The target is a bacterial glutaredoxin.

Target sequence (residues unprefixed): MAANIEIYTWSTCPFCIRAKALLDKKQAEYQEYTIDGDDVEREKMAKRANGRRSLPQIFIKDQHIGGCDDLYELEDQGKLDQLLEV

Starting antibody Fv (heavy chain H: and light chain L:, each numbered sequentially): VH: QVQLVESGGGVVRPGRSLRLSCAASGFPVGGHKMNWVRQAPGKGLEWVAYISHDIGLKYYRDSVKGRFTISRDDSKNTLYLQMNSLRTEDTAVYYCARGTIIELPDGNDISAMGVWGLGTTVTVSS VL: DIVMTQSPLSLSVTPGEPASISCRSSQSLVSSLGYNKLDWYLQKPGHSPQLLIYLASNRYSGVPDRFSGSGSGTEYTLKISRVEAEDVGVYYCMQSRSASRTFGQGTKLEIK

Structure prediction before any mutation:
Amino acid sequence: MAANIEIYTWSTCPFCIRAKALLDKKQAEYQEYTIDGDDVEREKMAKRANGRRSLPQIFIKDQHIGGCDDLYELEDQGKLDQLLEV
Amino acid sequence: QVQLVESGGGVVRPGRSLRLSCAASGFPVGGHKMNWVRQAPGKGLEWVAYISHDIGLKYYRDSVKGRFTISRDDSKNTLYLQMNSLRTEDTAVYYCARGTIIELPDGNDISAMGVWGLGTTVTVSS
Amino acid sequence: DIVMTQSPLSLSVTPGEPASISCRSSQSLVSSLGYNKLDWYLQKPGHSPQLLIYLASNRYSGVPDRFSGSGSGTEYTLKISRVEAEDVGVYYCMQSRSASRTFGQGTKLEIK
């Protein structure tokens, strides 16, 4: 079974697009929560994201990965494939 | 209000072990990249290890790989450095440092170390 | 490991005059997202290090605007437009492009 991947996004957020592009390149299946203008959902996200309110926010197996820069850092360090393949 | 306090330093002989602790207050230790940085007497800064937020991926400088283990206990809000097989070149002040949460368009950058402890001294001598 | 080379290793500055410190890396510090993964720290005498500049050019909270950072790729510069007495200490660049972070050797700044 593929790893449980969740990403919170805004529809037109460039870094959300870039984060999804990396996940798509890895052929990862993920659940996207598009939360434009939804302060309640943003606060729910922030509670899971260690207080972070920027978009995107990414979770793998309910563990907070971070935003786009964190996802790409894992790729740069050669760690992302391992996390995605459980 | 945010504070890091290191402890556990001491004088030991080569080949022995020490465990350093870094008690964090004012923030959850599991929500940030947490680092150990050391400074030998009269020398510059040297990064030792870090542990990522939540997932807890661990990274080490080559010279300590296999000898040092970084860890954290979220329930005690404490970062640790287990130092085994100590060598004289490990003699240094050891700092605990927190990665910074900075609002960027694509998420927070927590690599830069914005909060530092006062350090704890490790002396390895025969 | 990425080698970080600072120059000069020490400098002595008259108060009110500018100072410039350079940092060169053995390979590019540009991340896949286009960020320059280079930070600057100051260690004042008898103190722990403090963050000055992150991602090459962004001042950390509380850092005076006389400090500025620039550069990209393998070449980076920290500038102090008007040196003050409290700026004395050792300045370090650090790269976070690699998981194995490395500091430069440090630049000691003194007041004449």
């Amino acid at each position: 079974m593929a790893a449980n991947i969740e990403i919170y996004t805004w529809s037109t957020c460039p870094f959300c697009i870039r984060a999804k592009a990396l996940l798509d390149k890895k052929q990862a299946e993920y659940q996207e929560y598009t939360i434009d203008g939804d302060d309640v959902e943003r606060e729910k996200m922030a509670k899971r994201a260690n207080g972070r309110r920027s978009l995107p926010q990414i979770f793998i197996k309910d563990q907070h990965i971070g935003g786009c820069d964190d996802l790409y850092e894992l790729e740069d360090q050669g760690k992302l494939d391992q996390l995605l393949e459980v | 209000q945010v504070q890091l306090v290191e402890s556990g330093g001491g004088v030991v002989r080569p080949g022995r072990s020490l465990r350093l602790s870094c008690a964090a207050s004012g923030f959850p230790v599991g929500g940030h990249k947490m680092n150990w940085v050391r400074q030998a007497p009269g020398k510059g800064l040297e990064w030792v290890a870090y542990i990522s937020h939540d997932i807890g991926l661990k990274y080490y400088r080559d010279s300590v790989k296999g000898r040092f283990t970084i860890s954290r206990d979220d329930s005690k809000n404490t970062l640790y450095l287990q130092m085994n097989s100590l060598r004289t070149e490990d003699t240094a002040v050891y700092y605990c440092a927190r990665g910074t949460i900075i609002e960027l368009p694509d998420g927070n950058d927590i690599s830069a170390m914005g909060v530092w402890g006062l350090g704890t001294t490790v002396t390895v001598s025969s | 490991d990425i080698v970080m080379t600072q120059s000069p290793l020490s400098l002595s500055v008259t108060p009110g005059e500018p100072a410039s410190i350079s940092c060169r890396s053995s390979q590019s510090l540009v991340s896949s997202l286009g960020y320059n993964k280079l930070d600057w720290y100051l260690q004042k005498p008898g103190h722990s290090p403090q963050l000055l500049i992150y991602l090459a050019s962004n001042r950390y909270s509380g850092v005076p605007d006389r400090f500025s950072g620039s550069g990209s790729g393998t070449e980076y510069t920290l500038k102090i437009s008007r040196v003050e007495a409290e700026d004395v200490g050792v300045y370090y660049c650090m790269q976070s492009r690699s998981a194995s972070r490395t500091f430069g050797q440090g630049t000691k700044l003194e007041i004449k």

All structures and binding effects described here are computed predictions, not measurements.

## Mutant 1

In CDR-H2, H:D54 hydrogen-bonds to N50 and the backbone of H64. In CDR-H3, H:D106 touches F15, shares a backbone hydrogen bond with C68 and sits near the like-charged D69. What do H:D54Y and H:D106F do together?

Predicted affinity increases greatly, and this mutant becomes the current lead. H:Y54 lies against N50, H64 and G66 and hydrogen-bonds to R52, while H:F106 meets C13 and F15. Broader packing and less charge repulsion probably contribute, though neither change can take sole credit.

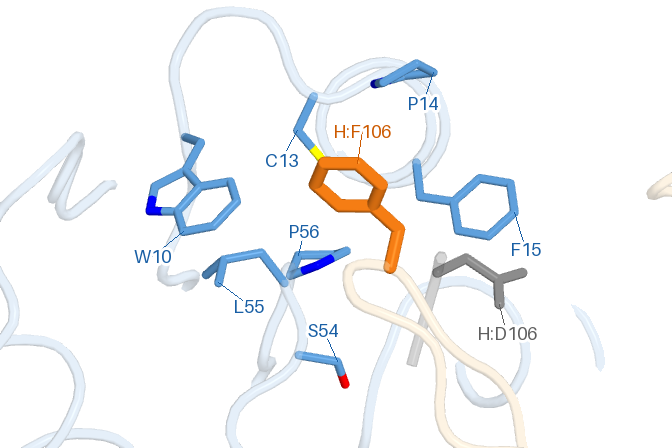
H:D106F near C13 and F15, with the old side chain gray, the new one orange and target residues blue. Only one of the repeated predictions is pictured each time, with dashes for its possible hydrogen bonds; the text goes by what most predictions agree on, which may be fewer bonds.

## Mutant 2

H:I55, in CDR-H2, nestles against Q63 and I65. How does H:I55A fare?

It is predicted to bind far more weakly than the current lead. Alanine only grazes Q63 and H64, suggesting that isoleucine's nonpolar bulk is needed to fill this spot.

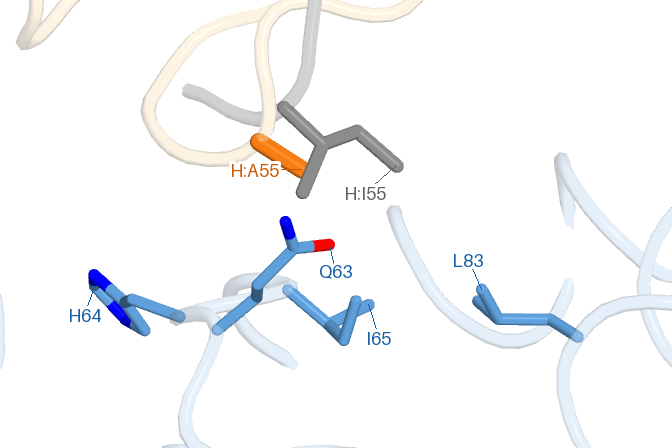
H:I55A beside Q63, H64 and I65.

## Mutant 3

H:Y59, also in CDR-H2, rests on Q77 and K79 and hydrogen-bonds to Q77. What follows from H:Y59L?

Predicted affinity decreases. Leucine hardly reaches either residue, probably because it lacks tyrosine's long ring and hydrogen-bonding hydroxyl.

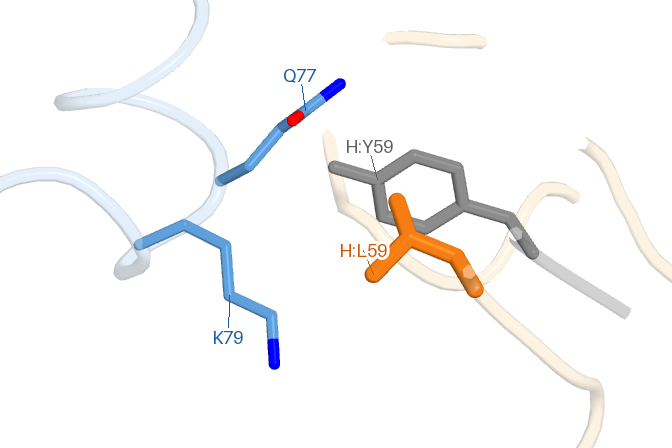
H:Y59L with Q77 and K79.

## Mutant 4

H:Y54 covers N50, H64 and G66 and hydrogen-bonds to R52. What is the effect of H:Y54G?

The change is expected to hurt. Glycine keeps only faint contact with N50 and H64. New interactions elsewhere, including a salt bridge from H:K33 to D70, apparently cannot make up for the missing ring.

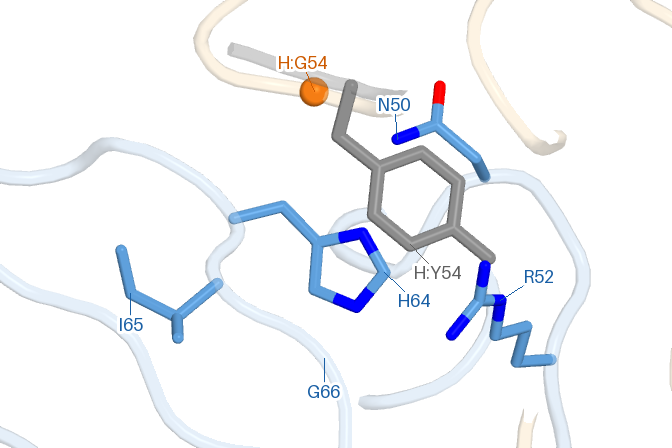
H:Y54G among N50, R52, H64 and G66.

## Mutant 5

H:Y54 sits against N50, H64 and G66, while L:S32, in CDR-L1, hydrogen-bonds to D76. What happens with H:Y54I and L:S32R?

The predicted effect is strongly negative. H:I54 contacts I65 and L74 instead, and L:R32 lies along Y72 and forms a salt bridge with D76. Losing tyrosine's contacts may outweigh the new charge pair, but the arginine could also carry a cost.

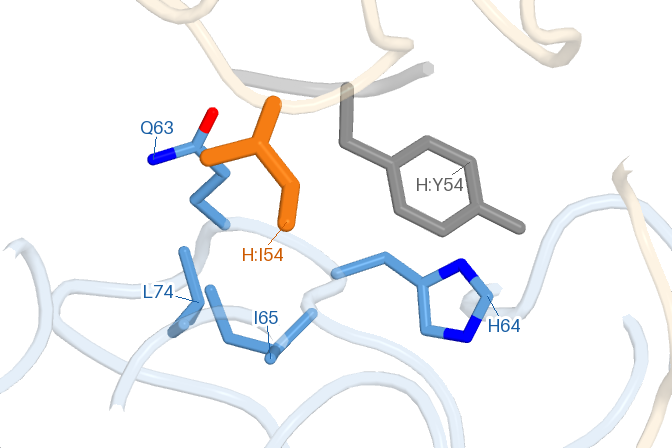
H:Y54I near I65 and L74, with the old binder overlaid on the new pose.

## Mutant 6

H:I55 presents a nonpolar side chain to Q63 and I65. How does H:I55R compare?

Predicted affinity decreases sharply. Arginine merely brushes Q63, the pose shifts, and H:Y54 loses its packing against N50 and H64. As with alanine, the likely problem is a poor fit to a site that suits a branched hydrophobic residue.

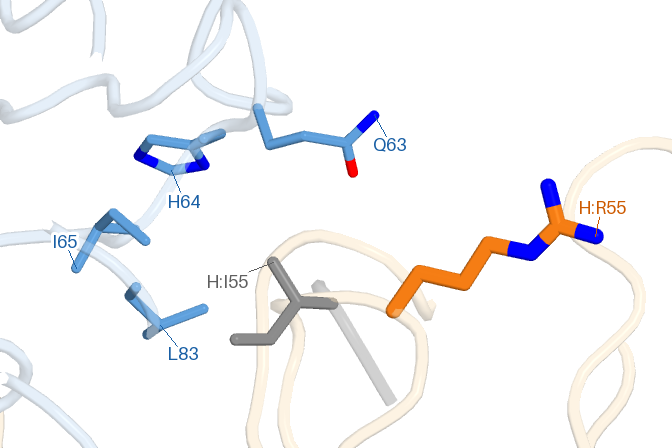
H:I55R beside Q63, I65 and L83.

## Mutant 7

L:L33, in CDR-L1, fits among R18, C68, D69 and Y72, and L:R97, in CDR-L3, leans on D76. What do L:L33P and L:R97Q bring?

They are expected to reduce affinity greatly. Proline touches P14 and F15 in place of leucine's partners, L:Q97 has no lasting contact, and H:Y50 and H:Y59 lose their hydrogen bonds to Q77. Vacating the leucine's site is a plausible cause, though the changes are not separated here.

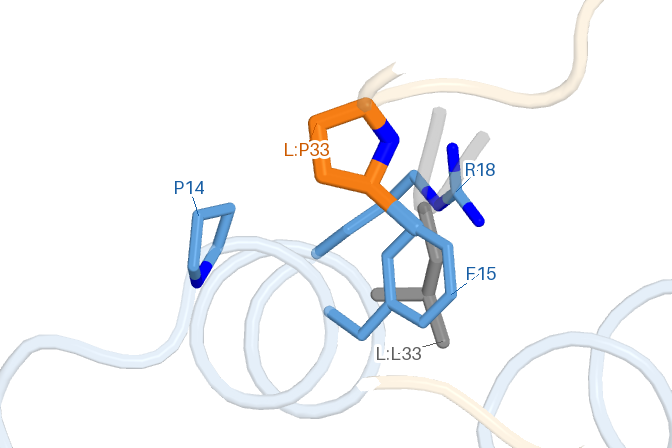
L:L33P near P14, F15 and R18, with the old binder overlaid on the new pose.

## Mutant 8

H:Y59 engages Q77 and K79, and L:L33 touches R18, C68, D69 and Y72. Where do H:Y59G and L:L33Q take the design?

This mutant is predicted to bind much more weakly. H:G59 falls out of steady contact. L:Q33 keeps most of leucine's partners and hydrogen-bonds to D69, but loses C68. Given mutant 3, removing the tyrosine probably explains part of the drop.

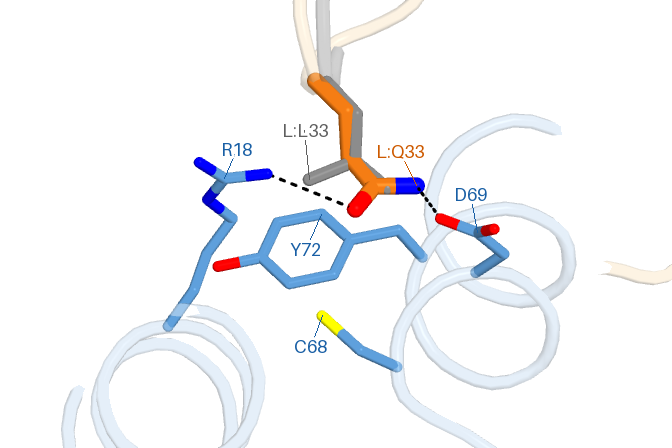
L:L33Q among R18, C68, D69 and Y72.

## Mutant 9

H:L57, in CDR-H2, lies against K79, and H:F106 against C13 and F15. What results from H:L57E with H:F106D?

The pair is expected to hurt badly. Despite its opposite charge, H:E57 forms no salt bridge with K79 and only skims it and L83. H:D106 keeps F15 but loses C13, and the tyrosine hydrogen bonds to Q77 disappear. Poorer nonpolar packing at either position may be responsible.

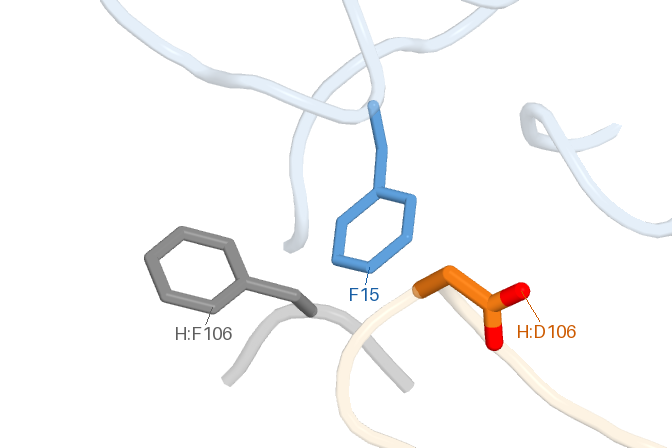
H:F106D beside F15, with the old binder overlaid on the new pose.

## Mutant 10

H:F106 meets C13 and F15, while L:L33 spans R18, C68, D69 and Y72. How do H:F106L and L:L33T fare?

Predicted affinity decreases steeply. H:L106 retains only F15, and L:T33 only Y72. Both smaller side chains seem to cover too little surface, although their shares of the loss are unknown.

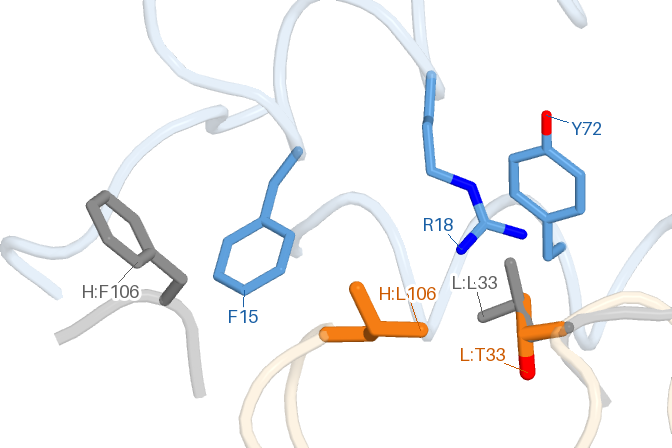
H:F106L and L:L33T with F15, R18 and Y72, the old binder overlaid on the new pose.

## Mutant 11

In CDR-H2, H:Y50 hydrogen-bonds to Q77 and H:L57 touches K79. What do H:Y50N and H:L57Q do?

The predicted effect is negative. H:Q57 still rests on K79, but H:N50 makes no stable contact. The likelier culprit is the asparagine, which appears too short to reach Q77.

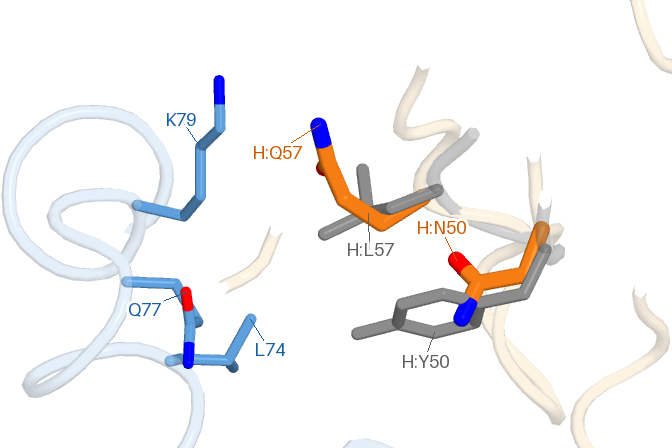
H:Y50N and H:L57Q near L74, Q77 and K79.

## Mutant 12

In CDR-H3, H:P105 has no consistent target contact, and H:N108 just brushes R52 and D69. What comes of H:P105D and H:N108Y?

Predicted affinity is about the same, so the current lead stays. H:D105 remains unengaged, while H:Y108 hydrogen-bonds to D69 through its backbone and both touches and hydrogen-bonds to D70. The contacts do not explain why this brings no gain.

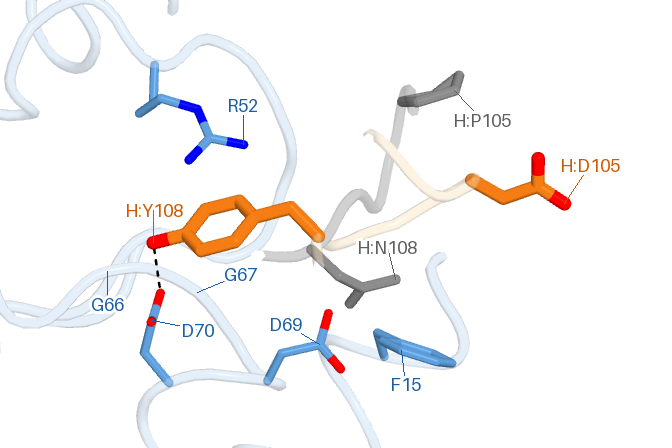
H:P105D and H:N108Y with R52, D69 and D70.

## Mutant 13

H:N108 has only glancing contact with R52 and D69. What is the effect of H:N108D?

The mutant is predicted to bind more tightly and becomes the current lead, adding H:N108D to H:D54Y and H:D106F. The pose shifts. H:D108 settles against F15 and C68, pairs its backbone with that of target L55, and hydrogen-bonds to the backbone of C68 and D69.

C68 and D69 begin a helix, where exposed backbone NH groups often welcome a carboxylate, which may explain why an acid suits a spot so near D69. Elsewhere, H:K33 gains a salt bridge with D70, and H:F106 leaves F15.

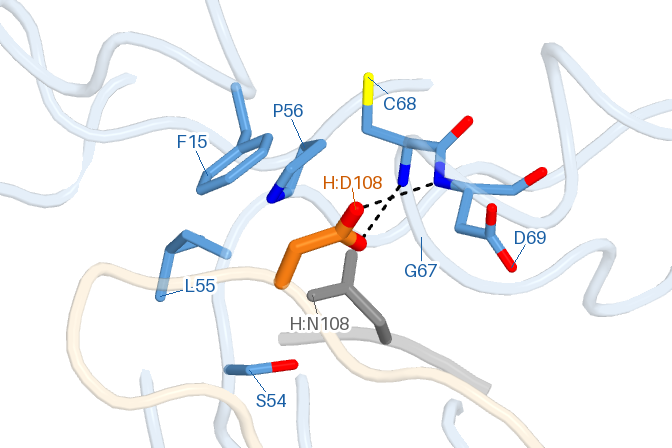
H:N108D near target F15, L55, C68 and D69, with the old binder overlaid on the new pose.

## Mutant 14

H:D108 bonds to the backbone of C68 and D69. Its neighbor H:D109 forms a salt bridge with R52, hydrogen-bonds to S54 and Q57, and lies near the like-charged D70. What happens with H:D108N and H:D109E?

They are expected to reduce affinity. H:N108 engages only D69, and H:E109 finds no steady partner. Undoing mutant 13 could account for the loss, and glutamate may also be too long for aspartate's polar network.

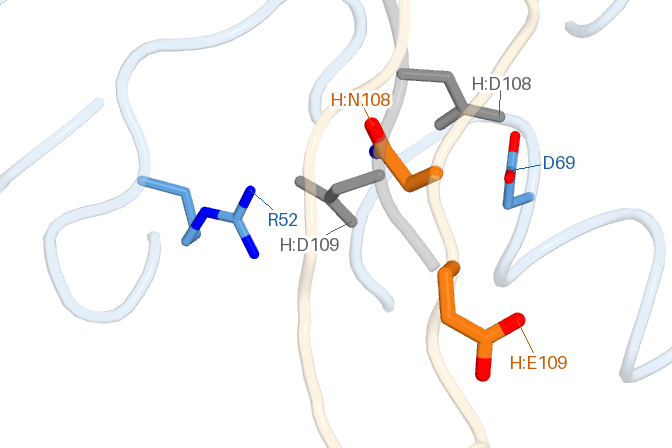
H:D108N and H:D109E near R52 and D69, with the old binder overlaid on the new pose.

## Mutant 15

In the current lead, H:Y54 lies on N50 and H64 and hydrogen-bonds to N50. What does H:Y54G do in this setting?

The predicted effect is strongly negative, larger than in mutant 4. Glycine scarcely meets H64, and H:D108 loses F15 and its backbone bond to target L55. The ring may therefore also steady the pose that CDR-H3 relies on.

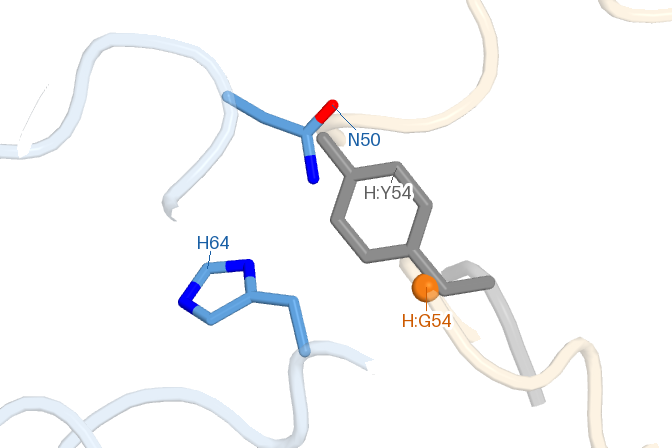
H:Y54G beside N50 and H64.

## Mutant 16

H:I55 now sits among Q63, I65, L74 and L83, and L:L33 among R18, C68, D69 and Y72. How do H:I55T and L:L33W compare?

Predicted affinity decreases greatly. No reliable pose emerges, so the new contacts are unknown. Threonine may be too small and polar, tryptophan too bulky, or both.

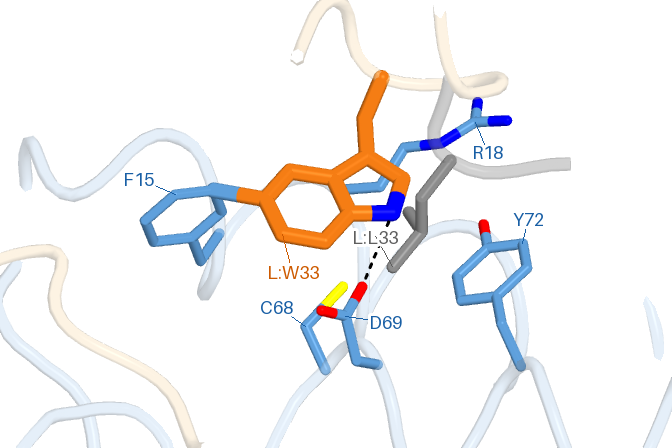
L:L33W with R18, C68, D69 and Y72.

## Mutant 17

L:L33 contacts R18, C68, D69 and Y72. What about L:L33F alone?

This mutant is predicted to bind far more weakly, and its placement on the target is too uncertain to assign contacts. Since phenylalanine is also hydrophobic, leucine's size and shape probably matter here.

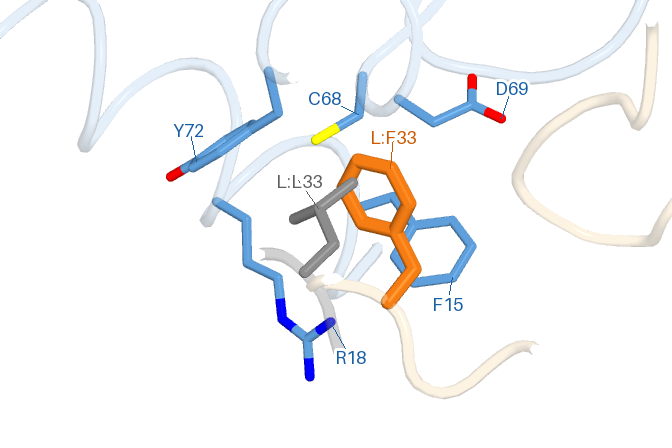
L:L33F with R18, C68, D69 and Y72.

## Mutant 18

L:S32 hydrogen-bonds to D76 and, through its backbone, to R18, while L:R97 forms a salt bridge with D76. What follows from L:S32Y and L:R97N?

The changes are expected to hurt severely. The complex cannot be modelled with confidence, so any reason is tentative, but both replace partners of D76.

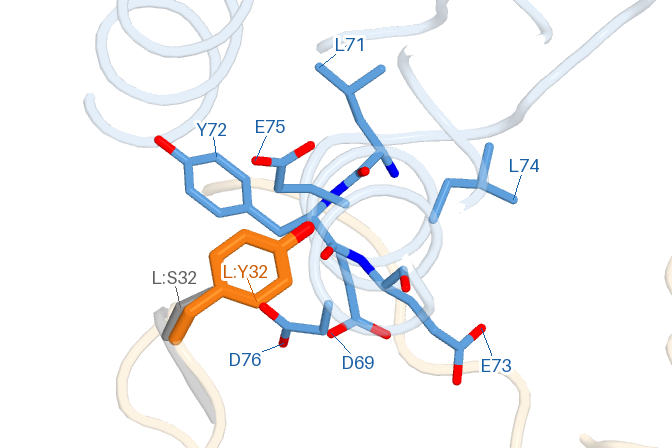
L:S32Y near Y72 and D76, with the mutant overlaid on the earlier design's pose.

## What the predictions favor

The best design overall is mutant 13, carrying H:D54Y, H:D106F and H:N108D. It is predicted to bind far more tightly than the starting antibody, and its interface is modelled with confidence.

Final sequence: VH: QVQLVESGGGVVRPGRSLRLSCAASGFPVGGHKMNWVRQAPGKGLEWVAYISHYIGLKYYRDSVKGRFTISRDDSKNTLYLQMNSLRTEDTAVYYCARGTIIELPFGDDISAMGVWGLGTTVTVSS VL: DIVMTQSPLSLSVTPGEPASISCRSSQSLVSSLGYNKLDWYLQKPGHSPQLLIYLASNRYSGVPDRFSGSGSGTEYTLKISRVEAEDVGVYYCMQSRSASRTFGQGTKLEIK

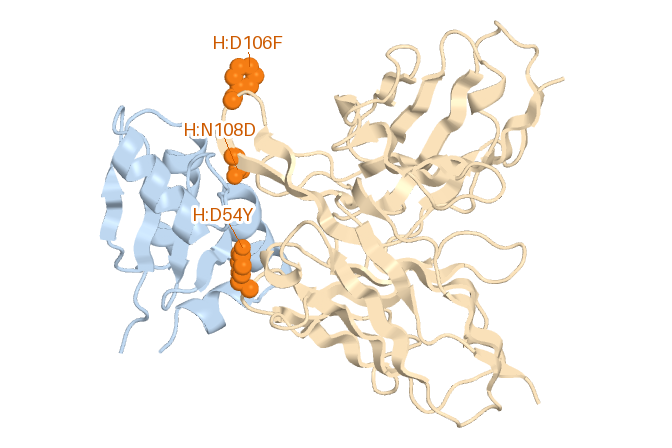
The whole final complex, with the target pale blue, the binder pale orange and side chains that differ from the start as orange spheres.

In CDR-H2, the predictions favor tyrosine at H:54 against N50 and H64, a branched hydrophobic isoleucine at H:55 against I65, L74 and L83, and tyrosine at H:59 against Q77 and K79. They also favor aspartate at H:108 for the backbone of C68 and D69, and leucine at L:33 between R18 and Y72. Each of these positions has support from a change made alone.

Paired changes suggest, less firmly, keeping H:Y50 for Q77, H:L57 for K79, H:D109 for R52, and L:S32 and L:R97 for D76. H:F106 is carried forward, but it is never tested alone and has no steady contact in the final model. That model also matches the acidic D69, D70 and E73 with the basic H:K33, L:K37 and L:R101, although no mutant tests these.

The predictions disfavor trimming the contacting tyrosines, putting a small or charged residue at H:55, and placing an aromatic ring at L:33. Overall, they favor closely fitted rings and aliphatic side chains, with charges set where the target offers a side-chain or backbone partner.